Substitutions in a nanobody against a DUF3291 protein

The target is a DUF3291 domain-containing protein from Chloroflexota.

Target sequence: MVQSVELYEPKPRIHVVTFFSLKRFTQTLAFMGLNMKIYKFARLQPGYYAGGIRGKWWNKQFYTYTVWEDRDAMLAFVNSEPHKKAIHRIMEFAGTGSCFSEFVSDSPPDWEVAETQLLKPTKYFVPSGIGDRRYR

Starting nanobody, numbered sequentially along the chain: QVQLQESGGGLVQAGGSLRLSCAASGSITDFDAMGWYRQAPGKQRELVAAIIDDDDTDYANSVKGRFTISRDNAANTVYLQMNSLKPEDTAVYYCNVREEGGDFRHKRYWGQGTQVTVSS

Backbone model:
């Protein structure tokens, strides 16, 4: 083991951006703790490449971005015990408009890209009735 | 810059025990996630044990109840206590750590590993 810093390697990888709009402000600390725990376990998963989290706690809005070497690595995490246990609890907090976007990219992750991708999400956890106004 | 050195492997009879150590050149209090991994010949590297923060742990089903991951911040070391070893535990064992904070970090550190061989 030799290096602690390296340039981002351009290569097609699986990017997943998850967005949660919480039902109530009183859920914020519980959600943040659980979401951070899941994120920390994801970082240890073989095939994890990069990721980040961002919170707009004043709006009850939280984002998680993960980058995986391939789809098999991403699915191995999704099927792992830490994720399976956490997903049941995290969905209790999900309010209207909560969703995720999955896409292939060879570029470094970028929060502006994340927000753009979430305008056309892969799937809603809780459907929005009149489109997603958080980006308007 | 962080350097990791695994040690404590060796040859042991089935049913025996080993304790692996992972010494860090930097302070392990700068890391919020640490894991032990293993790779047997012809197989993919798998996460065996994980510790988040000081005490939140998870284990592969094949080692639950037999292996324990821990950290000693004063000794700047992460441990894997392996009890009731079986021949299928034979592998090269690696540790890895993830730094606290910072968006979009993508470097993962891998050392040479330490060989564990469990004979029948």
């Amino acid at each position: 083991m030799v290096q602690s810093v390296e340039l981002y390697e351009p290569k097609p990888r699986i990017h997943v951006v998850t967005f949660f709009s919480l039902k109530r402000f009183t859920q914020t600390l519980a959600f943040m703790g659980l979401n951070m725990k899941i994120y920390k376990f994801a970082r240890l998963q073989p095939g994890y490449y990069a990721g980040g989290i961002r919170g707009k706690w004043w709006n009850k809005q939280f984002y998680t971005y993960t980058v995986w070497e391939d789809r098999d690595a991403m699915l191995a995490f999704v099927n792992s015990e830490p994720h399976k246990k956490a997903i049941h609890r995290i969905m209790e907090f999900a309010g209207t408009g909560s969703c995720f976007s999955e896409f292939v990219s060879d570029s470094p992750p970028d929060w502006e890209v994340a927000e753009t991708q979430l305008l056309k999400p892969t799937k809603y956890f809780v459907p929005s009735g009149i489109g997603d106004r958080r980006y308007r | 810059q962080v350097q990791l050195q695994e040690s404590g492997g060796g040859l042991v009879q089935a049913g025996g025990s080993l304790r692996l150590s992972c010494a860090a050149s930097g302070s392990i209090t700068d890391f919020d996630a640490m894991g032990w991994y293993r790779q047997a010949p012809g197989k993919q590297r798998e996460l065996v044990a994980a510790i988040i923060d000081d005490d939140d742990t998870d284990y592969a089903n094949s080692v639950k109840g037999r292996f324990t991951i821990s950290r000693d911040n004063a000794a700047n070391t992460v441990y894997l206590q392996m009890n009731s070893l079986k021949p299928e535990d034979t592998a090269v064992y690696y540790c890895n750590v993830r730094e606290e904070g910072g968006d979009f970090r993508h470097k993962r550190y891998w050392g040479q590993g330490t060989q564990v061989t469990v004979s029948s």

All structures and effects on binding are computed rather than measured, so they may be mistaken.

Trial 1. T57S is predicted to destabilize the complex severely relative to the starting design, the first incumbent. Thr57, in the binder's CDR2, only grazes target Phe41, and the serine variant has no reliable pose. So marginal a contact does not explain the size of the loss. The starting design is kept.

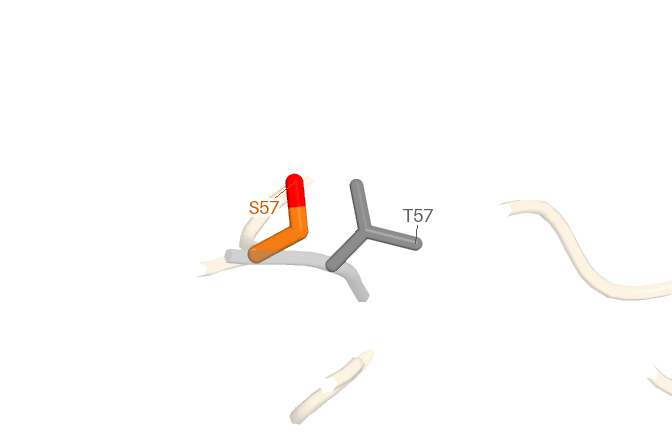
T57S, with the old side chain gray and the new one orange; target residues, blue in the close-ups, are too distant to appear here. Dashes in these pictures mark polar contacts in a single prediction; some don't hold up in repeat predictions, and the text doesn't count them.

Trial 2. D53S/H106Y gives a large predicted loss and is discarded. Binder Asp53 forms a salt bridge with target Lys40, while His106 in CDR3 hydrogen-bonds to the backbone of target Glu6 and Leu7 and lies against Tyr8, Tyr49 and Ala50. Serine removes a charge and tyrosine needs more room, but the variant cannot be placed confidently, and either could be responsible.

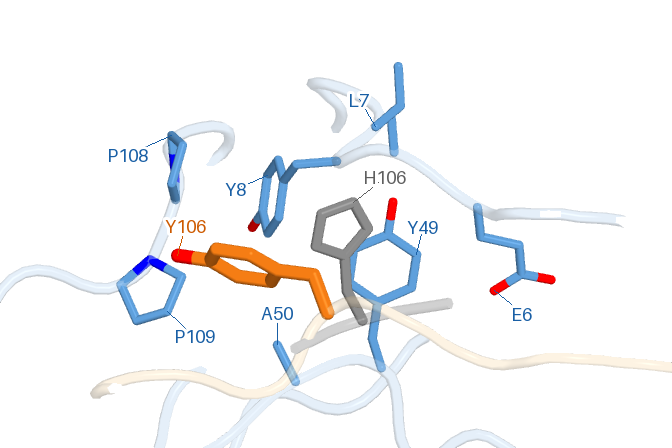
H106Y among target residues including Glu6, Leu7, Tyr8 and Tyr49.

Trial 3. With A33G/D58T, predicted affinity falls sharply, and the incumbent stands. Ala33 in CDR1 rests on target Leu44, and Asp58 in CDR2 on target Phe41 and Pro82. No dependable pose emerges for the variant. Losing a methyl group, loosening the backbone with glycine or introducing a branched threonine could each disturb this patch.

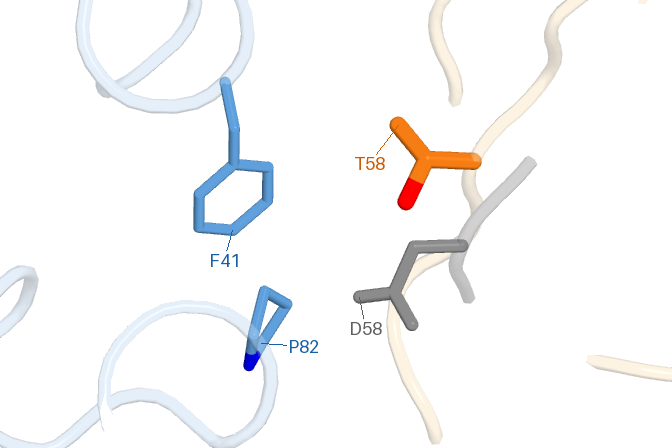
D58T beside target Phe41 and Pro82.

Trial 4. D32S/G35L is predicted to destabilize the complex greatly and is dropped. Binder Asp32 lies against target Lys40 and pairs with Arg43, while Gly35, also in CDR1, just reaches target Leu44. The variant's placement is uncertain, so a lost salt bridge and crowding by the leucine are only possible explanations.

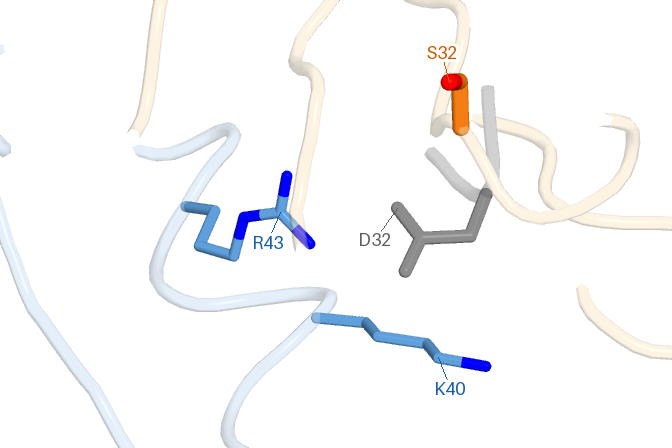
D32S near target Lys40 and Arg43, with the variant superimposed on the earlier design's pose.

Trial 5. K107A/Y109S brings a predicted gain and becomes the incumbent. In CDR3, Lys107 lies along target Gln3, Ser4 and Val5, and Tyr109 also touches target Gln3. After substitution, Ser109 has no persistent contact, but Ala107 forms a backbone-to-backbone hydrogen bond with Tyr49 in a target strand. Binder Ala33 and Leu47 also pick up target Lys40 and Phe41, respectively. Smaller side chains may let the loop leave the target's N-terminal segment and pair with the strand, although neither substitution is tested alone.

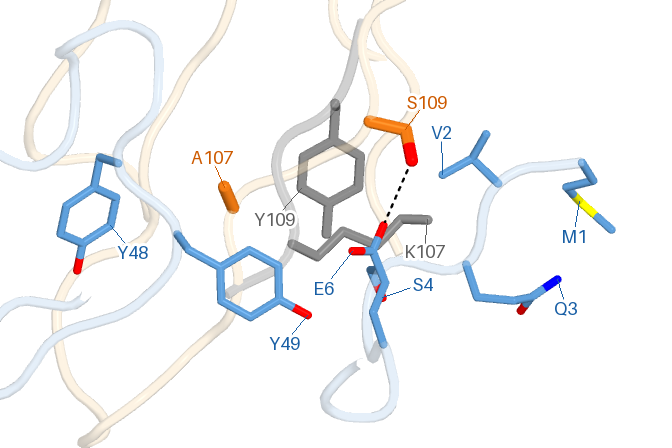
K107A/Y109S with the target's N-terminal residues, Tyr48 and Tyr49.

Trial 6. Predicted affinity falls with R105L, so the arginine stays. Both side chains at this CDR3 position only brush the target strand from Tyr49 to Gly51. Binder Ile52 loses its contact with target Phe41, but the local contacts offer little explanation.

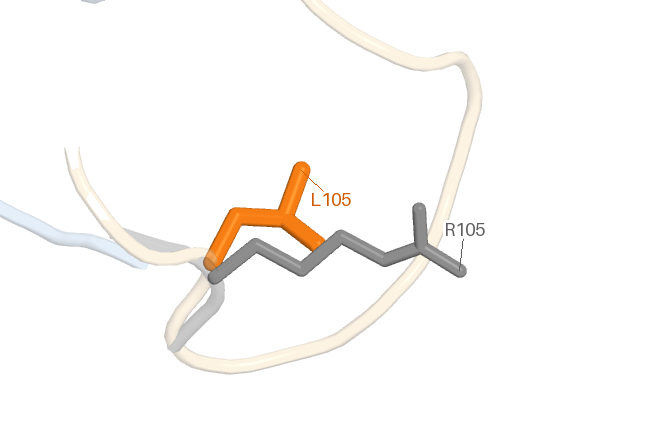
R105L, with no target residue near enough to be drawn.

Trial 7. A33L/D103E is a predicted loss and is not retained. Binder Leu33 keeps target Leu44 but exchanges Lys40 for Arg43. In CDR3, Asp103 hydrogen-bonds to and rests on target Trp111, whereas Glu103 forms a salt bridge with target Arg54. The pose shifts, adding salt bridges from binder Asp53 and Asp56 but taking binder Leu47 and Ala50 off target Phe41, and binder Asp32 off target Lys40. The new charge pairs apparently do not repay the lost packing.

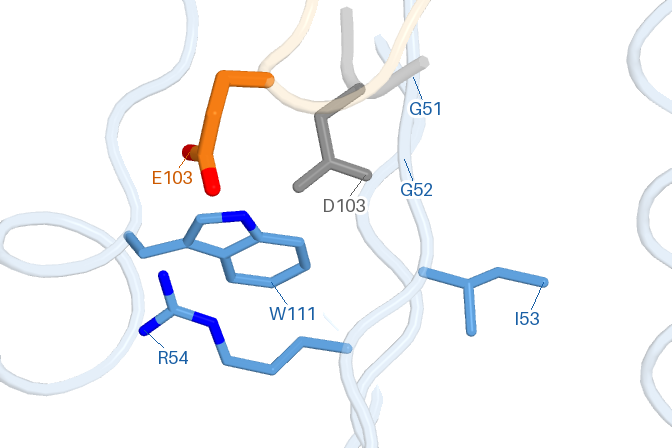
D103E with target Gly51 to Arg54 and Trp111.

Trial 8. E100L is predicted to destabilize the complex, leaving the incumbent in place. Glu100 in CDR3 is at the edge of contact with target Arg43, and leucine finds no lasting partner. Binder Ala33 also loses target Lys40. A negative charge near these basic residues may help even without a salt bridge.

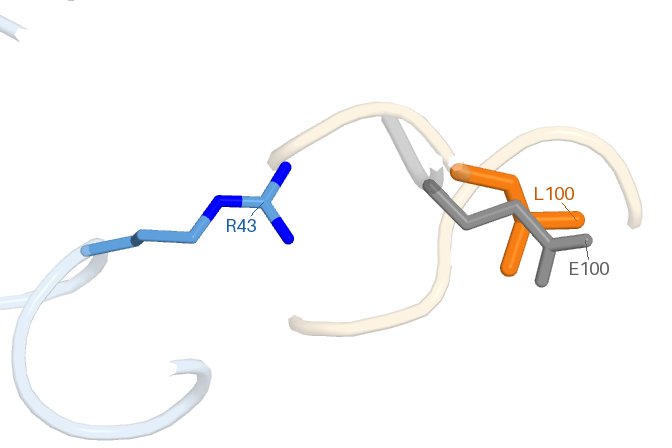
E100L near target Arg43.

Trial 9. A33L/H106Y lowers predicted affinity and is set aside. Binder Leu33 again trades target Lys40 for Arg43. Binder Tyr106 sits on target Tyr8, Ala50 and Pro109, without the histidine's hydrogen bonds to the backbone of target Glu6 and Leu7. The pose shifts and sheds the same contacts with target Lys40 and Phe41 as in trial 7, which casts suspicion on the shared A33L without isolating it.

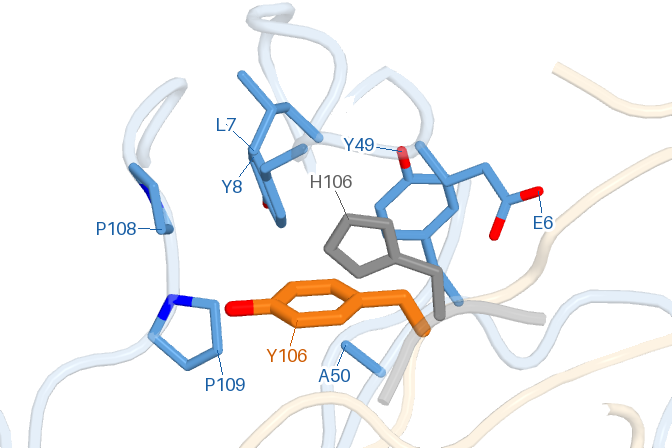
H106Y with target residues including Glu6, Tyr8, Ala50 and Pro109.

Trial 10. R98Q/G101V is predicted to stabilize the complex, and both CDR3 substitutions pass into the incumbent. Binder Arg98 lies against target Arg43 and hydrogen-bonds to its backbone. Gln98 keeps that bond, adds one to the Arg43 side chain and touches target Tyr48. Binder Val101 skims target Leu7, where glycine has no stable contact.

The pose shifts as well. Binder Leu47 and Ile52 settle on target Leu44, with Ile52 also reaching target Arg43, while binder Asp32 and Ala33 leave target Lys40 and Asp32 loses its salt bridge. Replacing a positive charge beside an arginine with a neutral hydrogen-bonding group is a plausible benefit, but the valine's share cannot be separated.

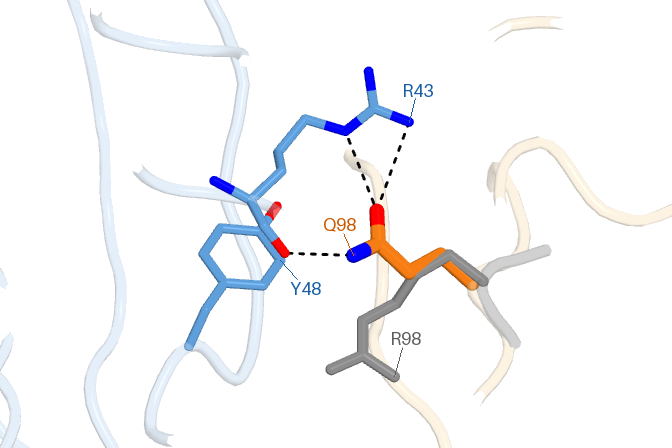
R98Q with target Arg43 and Tyr48, the old binder superimposed on the new pose.

Trial 11. F104L produces a predicted loss, and phenylalanine is kept. Binder Phe104 occupies a site formed by target Gly51, Gly52, Tyr65, Pro109, Asp110 and Trp111. Leucine forms a backbone hydrogen bond with Gly51 but no longer reaches Gly52 or Asp110. The pose moves, giving binder Asp32 salt bridges while pulling binder Ile52 off target Arg43 and Leu44. A broad, flat ring probably covers this surface of glycines and aromatics better than a branched chain.

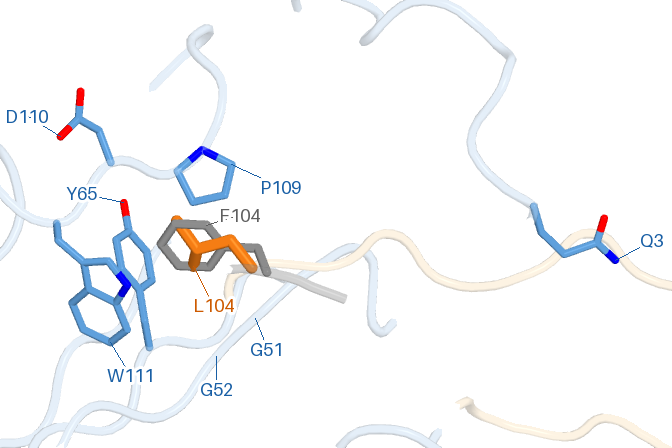
F104L among target residues including Gly51, Gly52, Tyr65 and Trp111.

Trial 12. With H106Y alone, predicted affinity rises, giving a new incumbent. In the pose adopted at trial 10, binder His106 touches target Tyr8, Ala50 and Pro109 and already lacks its earlier hydrogen bonds. Tyrosine keeps these contacts and adds target Tyr49. Binder Arg108 takes over packing against Tyr49 from binder Ala107 and gains a hydrogen bond to the backbone of target Leu7. The larger ring may now extend the packing at little cost. Its predicted losses in trials 2 and 9 could reflect the accompanying substitutions, the earlier pose or both.

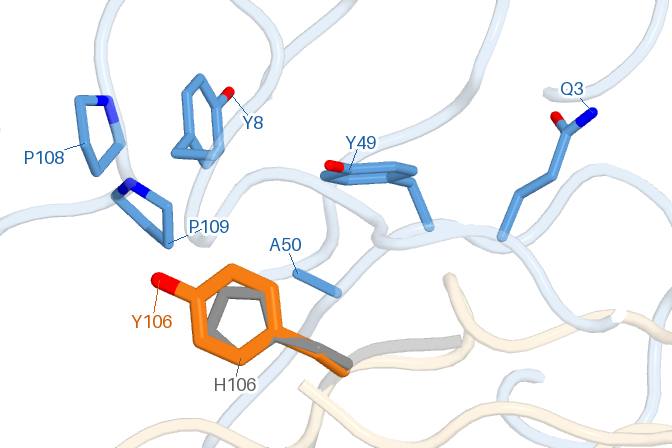
H106Y with target residues including Tyr8, Tyr49, Ala50 and Pro109.

Trial 13. D103T leaves predicted affinity essentially unchanged, and the incumbent keeps aspartate. Binder Asp103 leans on target Trp111, whereas threonine hydrogen-bonds to it. The charge seems dispensable here, provided a short polar side chain stays beside the tryptophan.

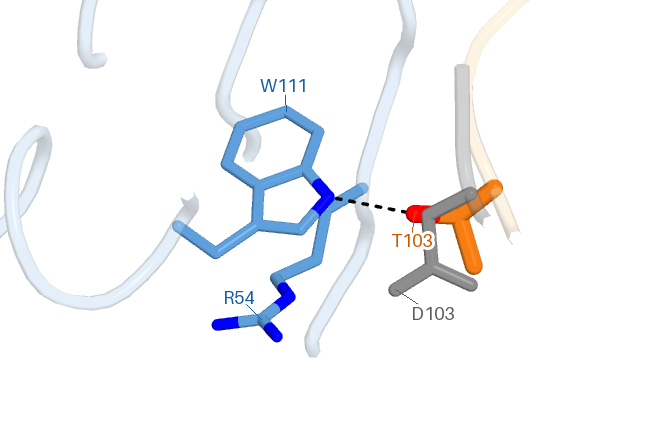
D103T beside target Arg54 and Trp111.

Trial 14. F104R/Y106V causes a steep predicted loss and is rejected. Binder Phe104 and Tyr106 together cover a target surface running from Tyr8 and Tyr49 to Tyr65 and Trp111, and neither replacement holds any contact. The pose shifts, with CDR1 gaining contacts on the target helix as CDR2 loses them. Arginine is probably too polar for this surface and valine too short, though their effects are not separated.

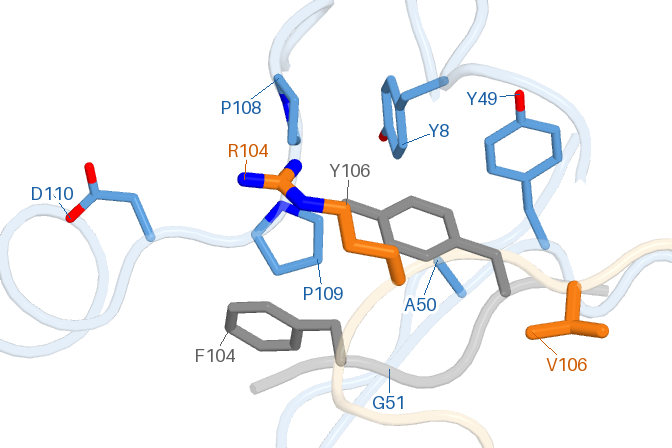
F104R/Y106V with target Tyr8, Tyr49 to Gly51 and Pro108 to Asp110.

Trial 15. R105P/Y106W is predicted to destabilize the complex strongly, so neither is carried forward. In the incumbent, the backbone of binder Arg105 hydrogen-bonds to target Tyr48 and Gly51, although its side chain lies near the like-charged target Arg43. Proline, which has no backbone NH, makes neither bond. Binder Trp106 keeps target Tyr8 and Ala50 and adds Leu7, but gives up Tyr49 and Pro109. Broken strand pairing and a poorly fitting ring may both contribute.

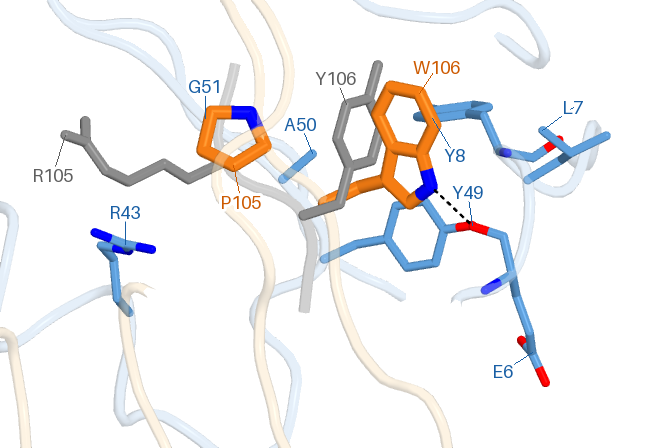
R105P/Y106W with target Glu6 to Tyr8, Arg43 and Tyr49 to Gly51.

Trial 16. For Y106D/R108K, predicted affinity falls far below that of the incumbent, which is retained. Binder Asp106 scarcely meets target Tyr49 and Ala50, where tyrosine packs broadly. Binder Lys108 hydrogen-bonds to the backbone of target Arg43, abandoning the arginine's contacts with target Leu7 and Tyr49. The pose shifts, and binder Ile52 and Asp53 lose packing on the helix. A small charged group likely suits the aromatic site poorly, but the lysine may share the blame.

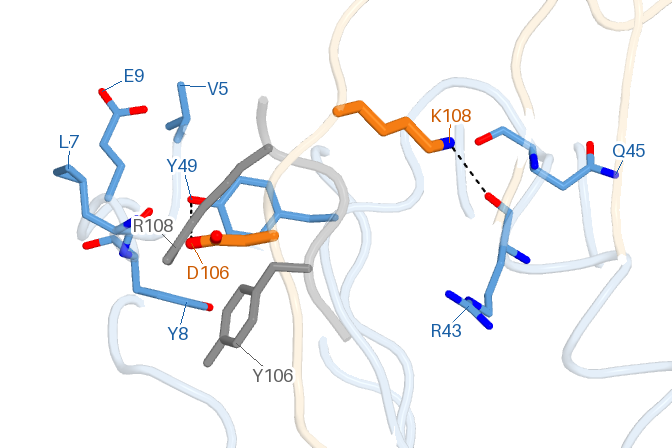
Y106D/R108K with target residues including Leu7, Tyr8, Arg43 and Tyr49.

The best design overall is the incumbent from trial 12, carrying R98Q/G101V/H106Y/K107A/Y109S. It shows a large predicted gain over the start, and its interface is modelled with confidence.

Final sequence: QVQLQESGGGLVQAGGSLRLSCAASGSITDFDAMGWYRQAPGKQRELVAAIIDDDDTDYANSVKGRFTISRDNAANTVYLQMNSLKPEDTAVYYCNVQEEVGDFRYARSWGQGTQVTVSS

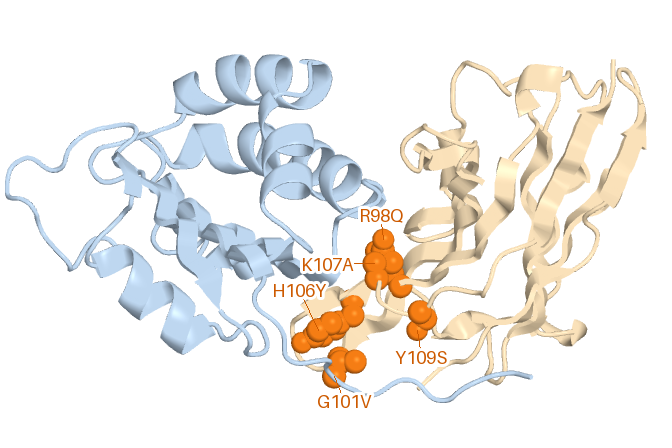
The final complex, with the target pale blue, the binder pale orange and the side chains that differ from the start as orange spheres.

Against this target, the predictions favor a CDR3 that pairs with the target strand at Tyr49 to Gly51 through the backbone of binder positions 105 and 107, with arginine at the first and a small residue such as alanine at the second. They favor aromatic rings alongside: binder Phe104 against target Gly51, Gly52, Tyr65 and Trp111, and binder Tyr106 against target Tyr8, Tyr49 and Pro109. Binder Arg108 extends the contact to target Leu7, and position 103 accepts aspartate or threonine beside target Trp111.

On the target helix, the favored design offers neutral, hydrogen-bonding Gln98 to target Arg43 and acidic Asp53 and Asp56 to the basic patch of target Lys40 and Arg43. It surrounds target Leu44 with binder Tyr37, Leu47, Ala50 and Ile52.

The predictions argue against leucine at binder positions 100, 104 or 105 and serine at 57. On the weaker evidence of paired substitutions, they also discourage leucine at 33, proline at 105, a charge at 104 or 106, and valine or tryptophan at 106, as well as new salt bridges bought at the cost of packing.